The target was a chalcone isomerase family protein from Pseudomonadota. Its binding site lay across two strands, the loop between them, neighboring loops and part of a helix. All structures and binding outcomes described here were computed by a predictive model, and none was measured.

Target sequence: MAGIAVAGHTRFAGKQLQLNGTGVRRLYGFRVYVASLYLAEPARAASQILERDLPRRLQLVLLRDTTTEQNLDALKEGLIDNNSAAELDAIKPEVTRFMGLIQQVHEVPSGTEIQLDYLPGKGTYTRIGNRDLGLVPGERFNRALLKIWLGDNPIQLTLKRSLLGLESPTL

Starting minibinder, 69 residues: MSEKEKREKEIEEFMKKYMKENGIYPIPEDEKIIKDFFKLILAGKNPSKDIEDALKFLAYLKELQEKRQ

Folding the sequences together gives this model.
């Protein structure tokens, strides 16, 4: 996928996860990252992921350098576009914590691997490159976060479809 | 002016000339897209790719313009 090797399965917290889909985030004619979604059970609809409390991994591998400011701006926009004001208010501490964790990393160069791992009963674990950034608790936060890619107003519709196994990953 | 500002101005001047010569006419709705392009390019530390990246972006703008018609 865009020169990036994509594993067919992965392990997280003793859980075996299978590749559900992979695709390329494109912005203004540029390839920005490869996204890969790993699930405990196959899913072809967003509801099968967002409405089930199961372990999952979203892996991003950067194809260009990005700044933390750009990444935070994209996260804020994606959260606002896919969650009601009431939903965001209910998870405001978790969103604030997540943004604070991301701010510890000033630049994210091309080739950097980002892992967003969800473990039921715990929450979202974030790794950027070799840095474990920590846990943001709760299912509600992870569901809100994943809506950026899988929600009703996803950052890129073709990427959503690819993560759901509905399009060729090489398009 | 700073090195970043100088770099940005050089890209901007190239793009303006190219757009005029190639019939690319951004509309006000494109302002955010153009601003985001500059943020993306200037995040990279190697300015030697700036013209190549600008050409890719200009091709994107031309396609967007053509889809509006």

Below, target residues are always labeled as such, and all others belong to the binder. In the starting model, helices 2 and 3 gathered Ile33, Phe37, Leu40, Ile41, Lys56, Phe57 and Tyr60 around the aromatic rings of target Tyr28 and Phe30. Asp36 hydrogen-bonded to target Tyr28, while Lys32, Lys39, Lys45 and Asp53 formed salt bridges with target Glu77, Asp73, Glu107 and Arg64, respectively. Each candidate was built from, and compared with, the best design so far, called the incumbent.

Candidate 1 carried p.Asp36Gly and p.Gly44Gln, and the predicted affinity they conferred far exceeded that of the starting design. Gly36 gave up the hydrogen bond to target Tyr28 and only grazed it. In the loop after helix 2, Gln44 reached farther than glycine could, lying against target Arg64 and Asp65 and hydrogen-bonding to the latter's backbone. Lys45 gained a backbone hydrogen bond to target Asp65, while Ile41 left target Phe30. The added loop contacts plausibly helped, but neither change was tested alone. This became the incumbent.

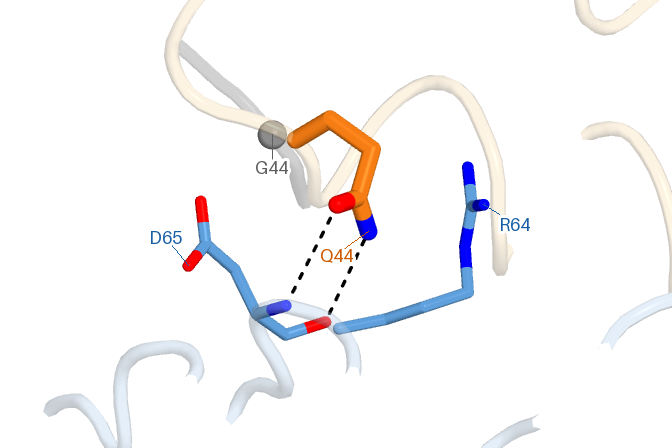
The change p.Gly44Gln is shown beside target Arg64 and Asp65, with the old side chain gray, the new one orange and target residues blue. Each close-up shows one of several predicted models, with close polar atoms joined by dashes; only those that persist from model to model count as bonds in the text.

In candidate 2, modeled affinity after p.Lys32Pro, p.Leu40Ile, p.Gln44Ala and p.Lys45Asp stood far below that of the incumbent. The salt bridges to target Glu77 and Glu107 disappeared, and Ala44 merely brushed target Asp65. Ile40 exchanged target Phe30 and Arg64 for target Leu27 and a backbone hydrogen bond to target Gln70. Proline may also have strained helix 2.

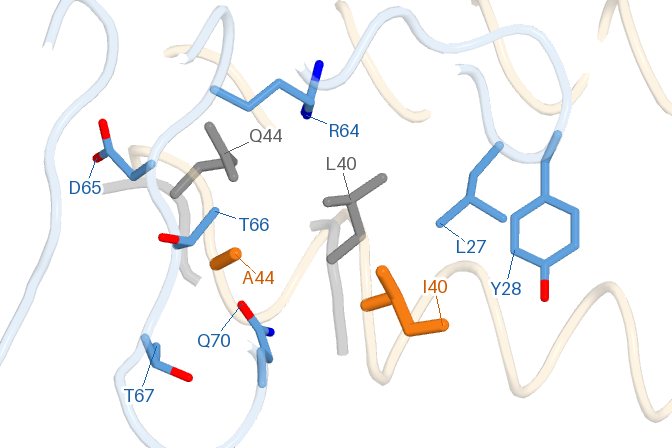
The changes p.Leu40Ile and p.Gln44Ala appear near target Leu27, Arg64, Asp65 and Gln70.

Applied to the incumbent, p.Ile33His and p.Lys45Met (candidate 3) were predicted to disfavor binding. His33 still rested on target Tyr28. Met45 kept the backbone hydrogen bond and lay against target Asp65, Glu107 and Pro109, but being uncharged it formed no salt bridge, a possible source of the loss.

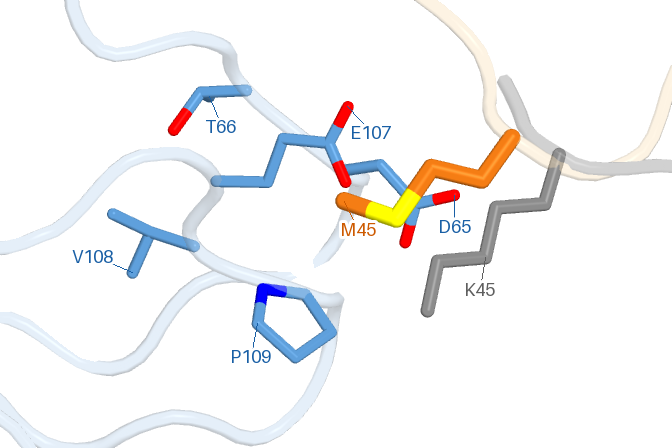
The change p.Lys45Met is shown with target Asp65, Glu107 and Pro109.

The computed affinity conferred by p.Asp53Leu and p.Tyr60Gln (candidate 4) trailed the incumbent's by a wide margin. No reliable binding arrangement emerged. Leucine could not reproduce the charge pairing of Asp53 with target Arg64, and glutamine lacked the ring that Tyr60 had laid against target Tyr28 and Gly29, so either change could have mattered.

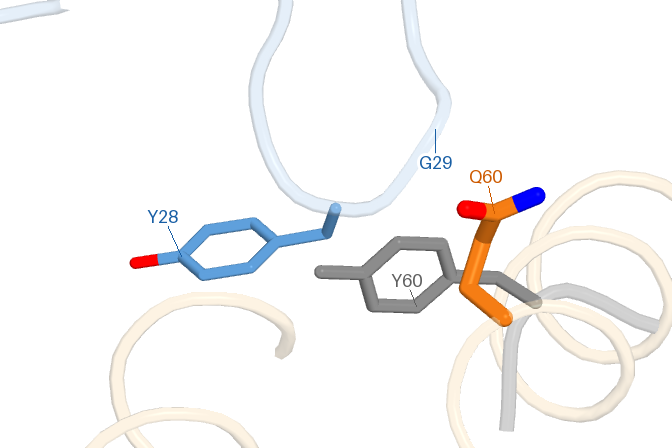
The change p.Tyr60Gln appears beside target Tyr28 and Gly29.

After p.Ile33Leu and p.Lys45Phe, the expected affinity of candidate 5 stood far below the incumbent's. Leu33 maintained contact with target Tyr28, and Phe45 traded its salt bridge for packing against target Asp65, Glu107, Val108 and Pro109. Leu40 reached target Tyr28. Gln44 replaced its packing against target Arg64 with a hydrogen bond but lost its bond to target Asp65, and Lys32 parted from target Glu77. The new contacts apparently did not repay those lost.

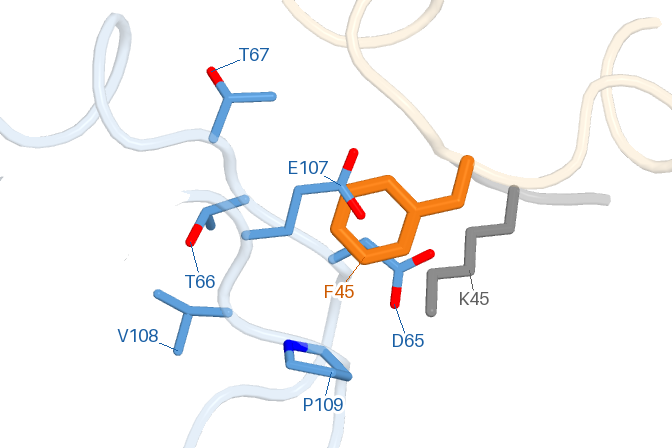
The change p.Lys45Phe is drawn with target Asp65, Glu107, Val108 and Pro109.

Candidate 6 applied p.Lys45Glu and p.Phe57Gln, which strongly disfavored predicted binding. The binder could not be placed with confidence. Glutamate might have repelled target Glu107, the former partner of Lys45, while glutamine removed an aromatic surface that had met both target Tyr28 and Phe30.

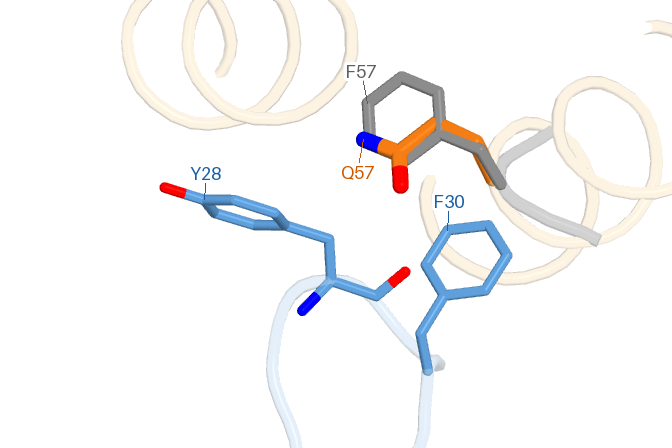
The change p.Phe57Gln is overlaid on the incumbent's pose beside target Tyr28 and Phe30.

For candidate 7, the modeled affinity conferred by p.Phe37Trp and p.Asp53Phe fell far short of the incumbent's. The geometry of the complex was uncertain. Both original residues had touched target Phe30, so larger side chains may have crowded it, and phenylalanine offered target Arg64 no opposite charge.

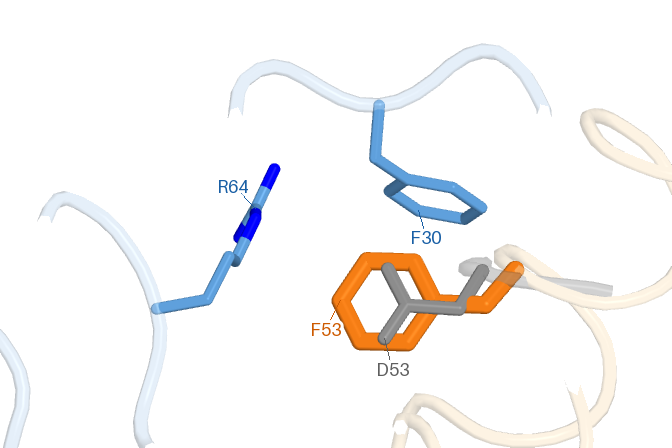
The change p.Asp53Phe is shown near target Phe30 and Arg64.

Predicted affinity after p.Asp53Gln and p.Lys56Gln (candidate 8) stood about level with the incumbent's. Both glutamines stayed against target Phe30. Gln53 replaced the salt bridge to target Arg64 with a hydrogen bond, and Gln56 added one to the backbone of target Gly29. A charge at position 53 thus seemed dispensable in this pairing. The incumbent was retained.

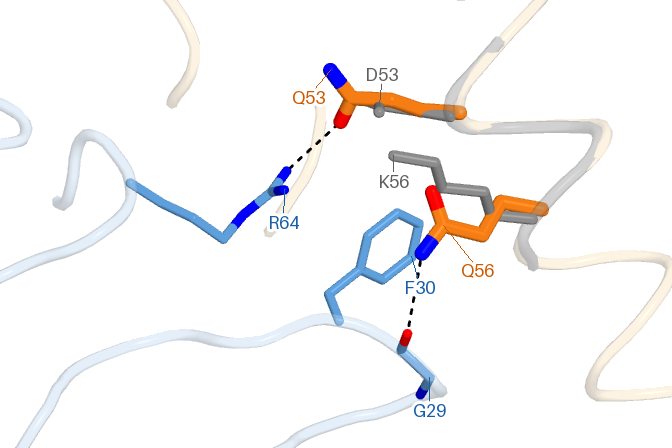
The changes p.Asp53Gln and p.Lys56Gln appear with target Gly29, Phe30 and Arg64.

Introduced together in candidate 9, p.Gly36Ala and p.Tyr60His were computed to disfavor binding strongly. There was no dependable complex to inspect. Both positions had bordered target Tyr28, where an added methyl group or a smaller, more polar ring might have spoiled the fit.

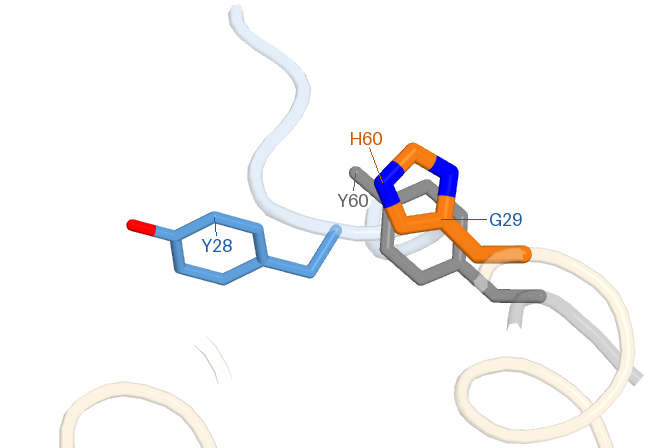
The change p.Tyr60His is drawn beside target Tyr28 and Gly29.

The predicted affinity conferred by p.Tyr18Lys and p.Leu40Met (candidate 10) exceeded that of the incumbent. Position 18, in helix 1, had no lasting target contact before or after. Met40 preserved leucine's contacts with target Phe30 and Arg64 and added target Tyr28. Its longer, flexible chain may have fitted the rings better, although a contribution from Lys18 could not be excluded. Both changes were carried forward.

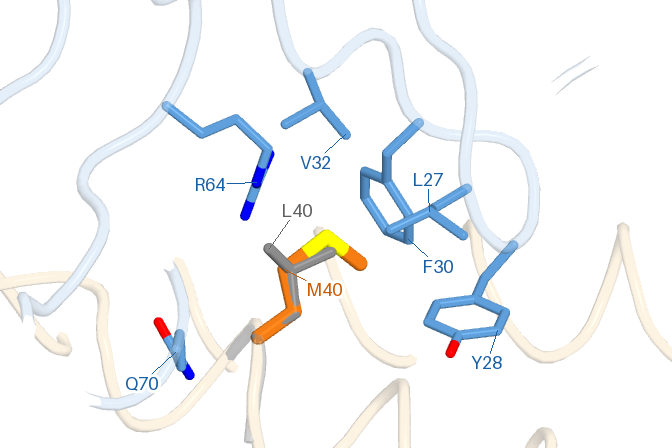
The change p.Leu40Met is shown among target Leu27, Tyr28, Phe30 and Arg64.

In candidate 11, computed affinity after p.Asp30Glu and p.Ile41Ala stood far below that of the new incumbent. Neither position consistently touched the target, yet Lys39 and Lys45 lost their backbone hydrogen bonds to target Gln70 and Asp65, and Gln44 left target Arg64. The changes may have shifted helix 2 and its adjoining loop.

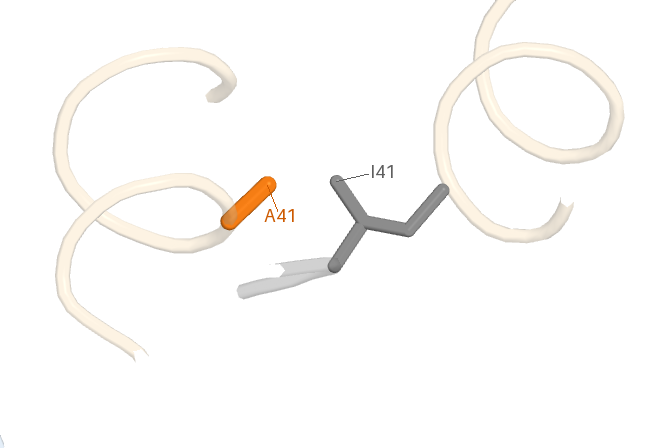
The change p.Ile41Ala appears with no target residue close enough to draw.

Applied to the incumbent, p.Lys45Gln and p.Asp53Gln (candidate 12) disfavored modeled binding. The salt bridges to target Glu107 and Arg64 both became hydrogen bonds, and position 45 lost its backbone bond to target Asp65. Because Gln53 had been tolerated in candidate 8, albeit in different company, losing Lys45 was the likelier cause.

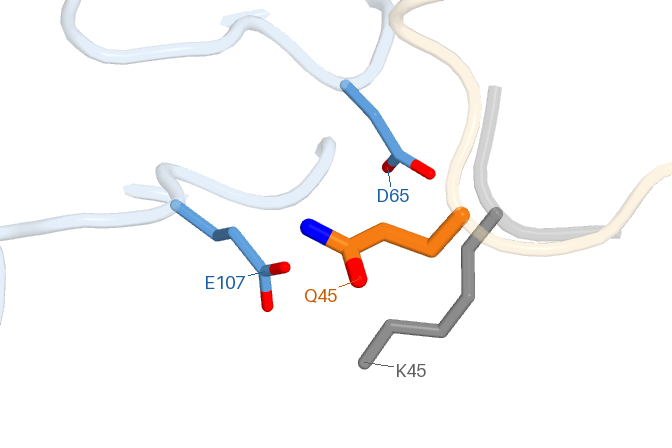
The change p.Lys45Gln is drawn with target Asp65 and Glu107.

The expected affinity conferred by p.Glu10Lys and p.Glu31Lys (candidate 13) roughly equaled the incumbent's. Neither position engaged the target with either charge, which probably explained the tolerance. The changes were not kept.

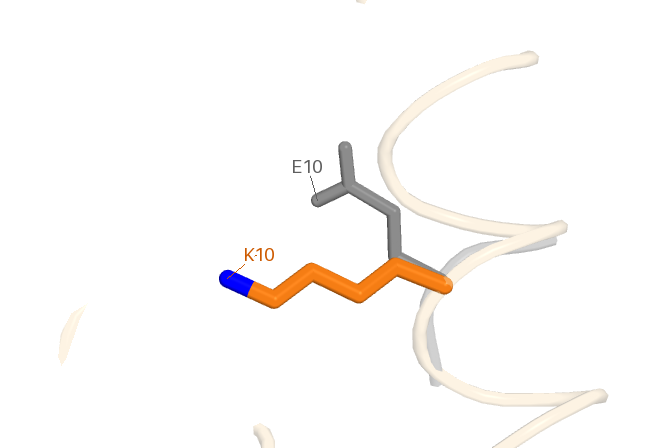
The change p.Glu10Lys is shown with no target residue nearby.

After p.Phe37Leu and p.Asp53Arg, the predicted affinity of candidate 14 stood far below the incumbent's. The model settled on no trustworthy placement. Leucine removed a ring that had met target Phe30, and arginine at position 53 would presumably have repelled target Arg64.

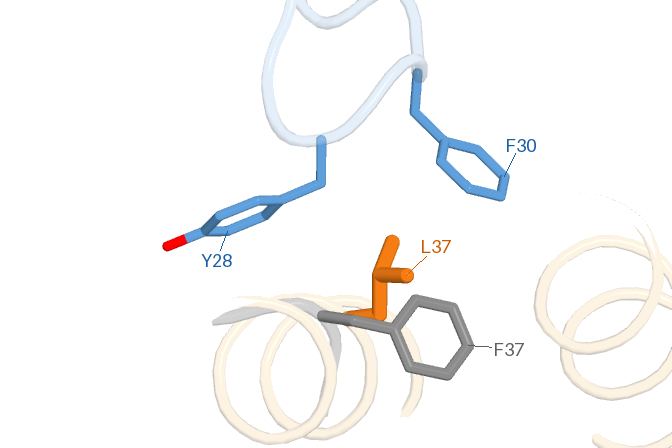
The change p.Phe37Leu appears beside target Tyr28 and Phe30.

Candidate 15 combined p.Glu3Lys, p.Gly36Asp, p.Gln44Asn and p.Lys45Leu, which were predicted to disfavor binding. Position 3 stayed out of the interface. Asp36 recovered its hydrogen bond to target Tyr28 and Ala43 met target Thr66, but Met40 lost target Tyr28 and Tyr60 lost target Gly29. The shorter Asn44 hydrogen-bonded to target Arg64 in place of target Asp65, and Leu45 touched target Glu107 without a salt bridge. Restoring one hydrogen bond apparently did not offset these losses.

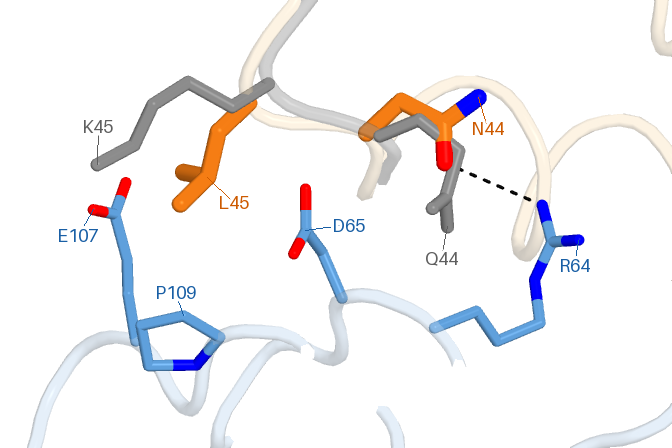
The changes p.Lys45Leu and p.Gln44Asn are shown with target Arg64, Asp65, Glu107 and Pro109.

For candidate 16, the computed affinity conferred by p.Met40Lys and p.Tyr60Met lagged far behind the incumbent's. Its contacts could not be assigned reliably. Lysine would have brought a charge among the target's aromatic rings and close to target Arg64, while Met60 lacked the flat face of tyrosine.

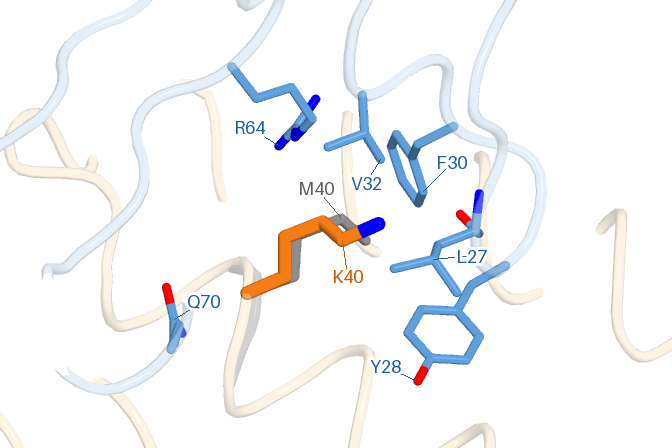
The change p.Met40Lys is overlaid on the incumbent's pose near target Tyr28, Phe30 and Arg64.

Modeled affinity after p.Glu12Leu, p.Ile27Thr, p.Asn46Asp and p.Ile51Asn (candidate 17) stood above that of the incumbent. None of these positions made a persistent target contact before or after, so their contacts did not explain the gain. All four changes passed into the new incumbent.

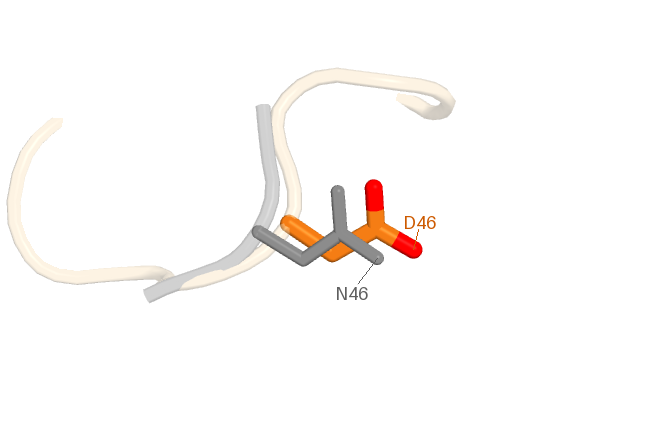
The change p.Asn46Asp appears with no target residue near enough to include.

Applied to that incumbent, p.Met40Ser, p.Ala43Lys, p.Asp53Trp and p.Tyr60Phe (candidate 18) strongly disfavored predicted binding. No credible arrangement resulted. Serine was probably too small to replace methionine against target Leu27, Tyr28, Phe30 and Arg64. However, added bulk at position 43, the lost acid at 53 or the missing hydroxyl at 60 could also have contributed.

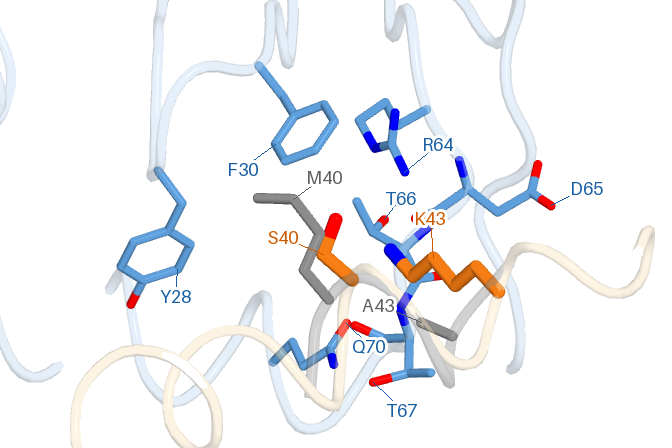
The changes p.Met40Ser and p.Ala43Lys are overlaid on the incumbent's pose near target Tyr28, Phe30, Arg64 and Gln70.

The expected affinity conferred by p.Phe37Glu and p.Tyr60Val (candidate 19) trailed the incumbent's by a large margin. The binder's position was again unresolved. Replacing two rings with an acid and a short branched chain probably removed much of the surface that had met target Tyr28, Gly29 and Phe30.

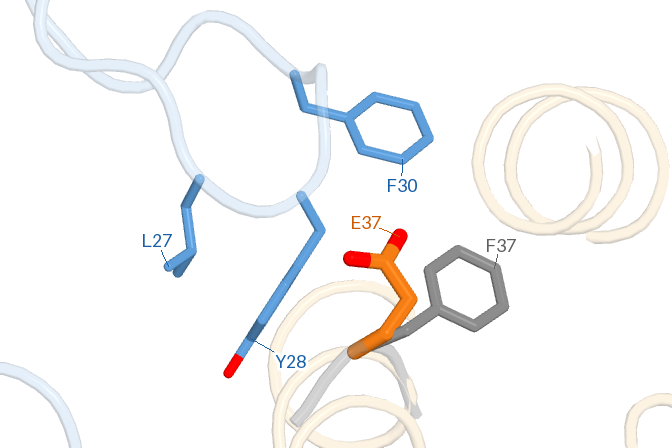
The change p.Phe37Glu is drawn with target Leu27, Tyr28 and Phe30.

Candidate 17 was therefore the best design overall, with predicted binding far better than at the start. It carried p.Glu12Leu, p.Tyr18Lys, p.Ile27Thr, p.Asp36Gly, p.Leu40Met, p.Gly44Gln, p.Asn46Asp and p.Ile51Asn.

Final sequence: MSEKEKREKEILEFMKKKMKENGIYPTPEDEKIIKGFFKMILAQKDPSKDNEDALKFLAYLKELQEKRQ

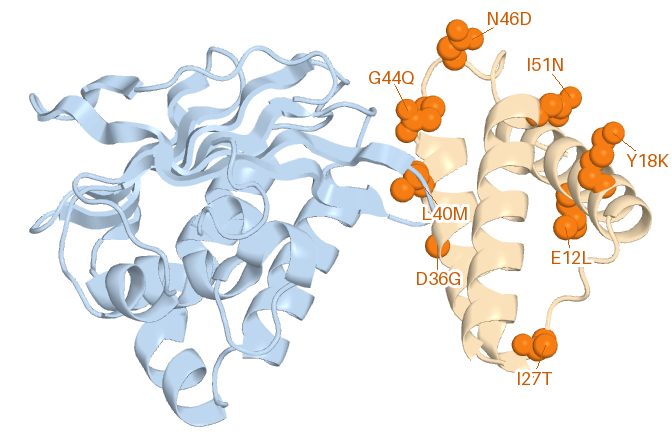
The whole final complex is shown with the target pale blue, the binder pale orange and side chains that differ from the start as orange spheres.

Taken together, the predictions favored a largely hydrophobic cradle for target Tyr28 and Phe30: aromatic Phe37, Phe57 and Tyr60, flexible Met40, and support from Ile33 and Lys56, with glycine at position 36. At its rim they favored polar partners, namely Gln44 for the backbone of target Asp65, positively charged Lys45 for target Glu107, and Asp53 for target Arg64, while Lys39 kept a backbone hydrogen bond to target Gln70. Glutamine also served at position 53 when paired with Gln56.

The predictions disfavored every candidate that replaced Phe37, Lys45, Phe57 or Tyr60, put a polar residue at position 40, or put a hydrophobic or positive one at 53. Because changes always came in groups, these preferences were inferences, and positions outside the interface also proved able to move predicted binding in either direction.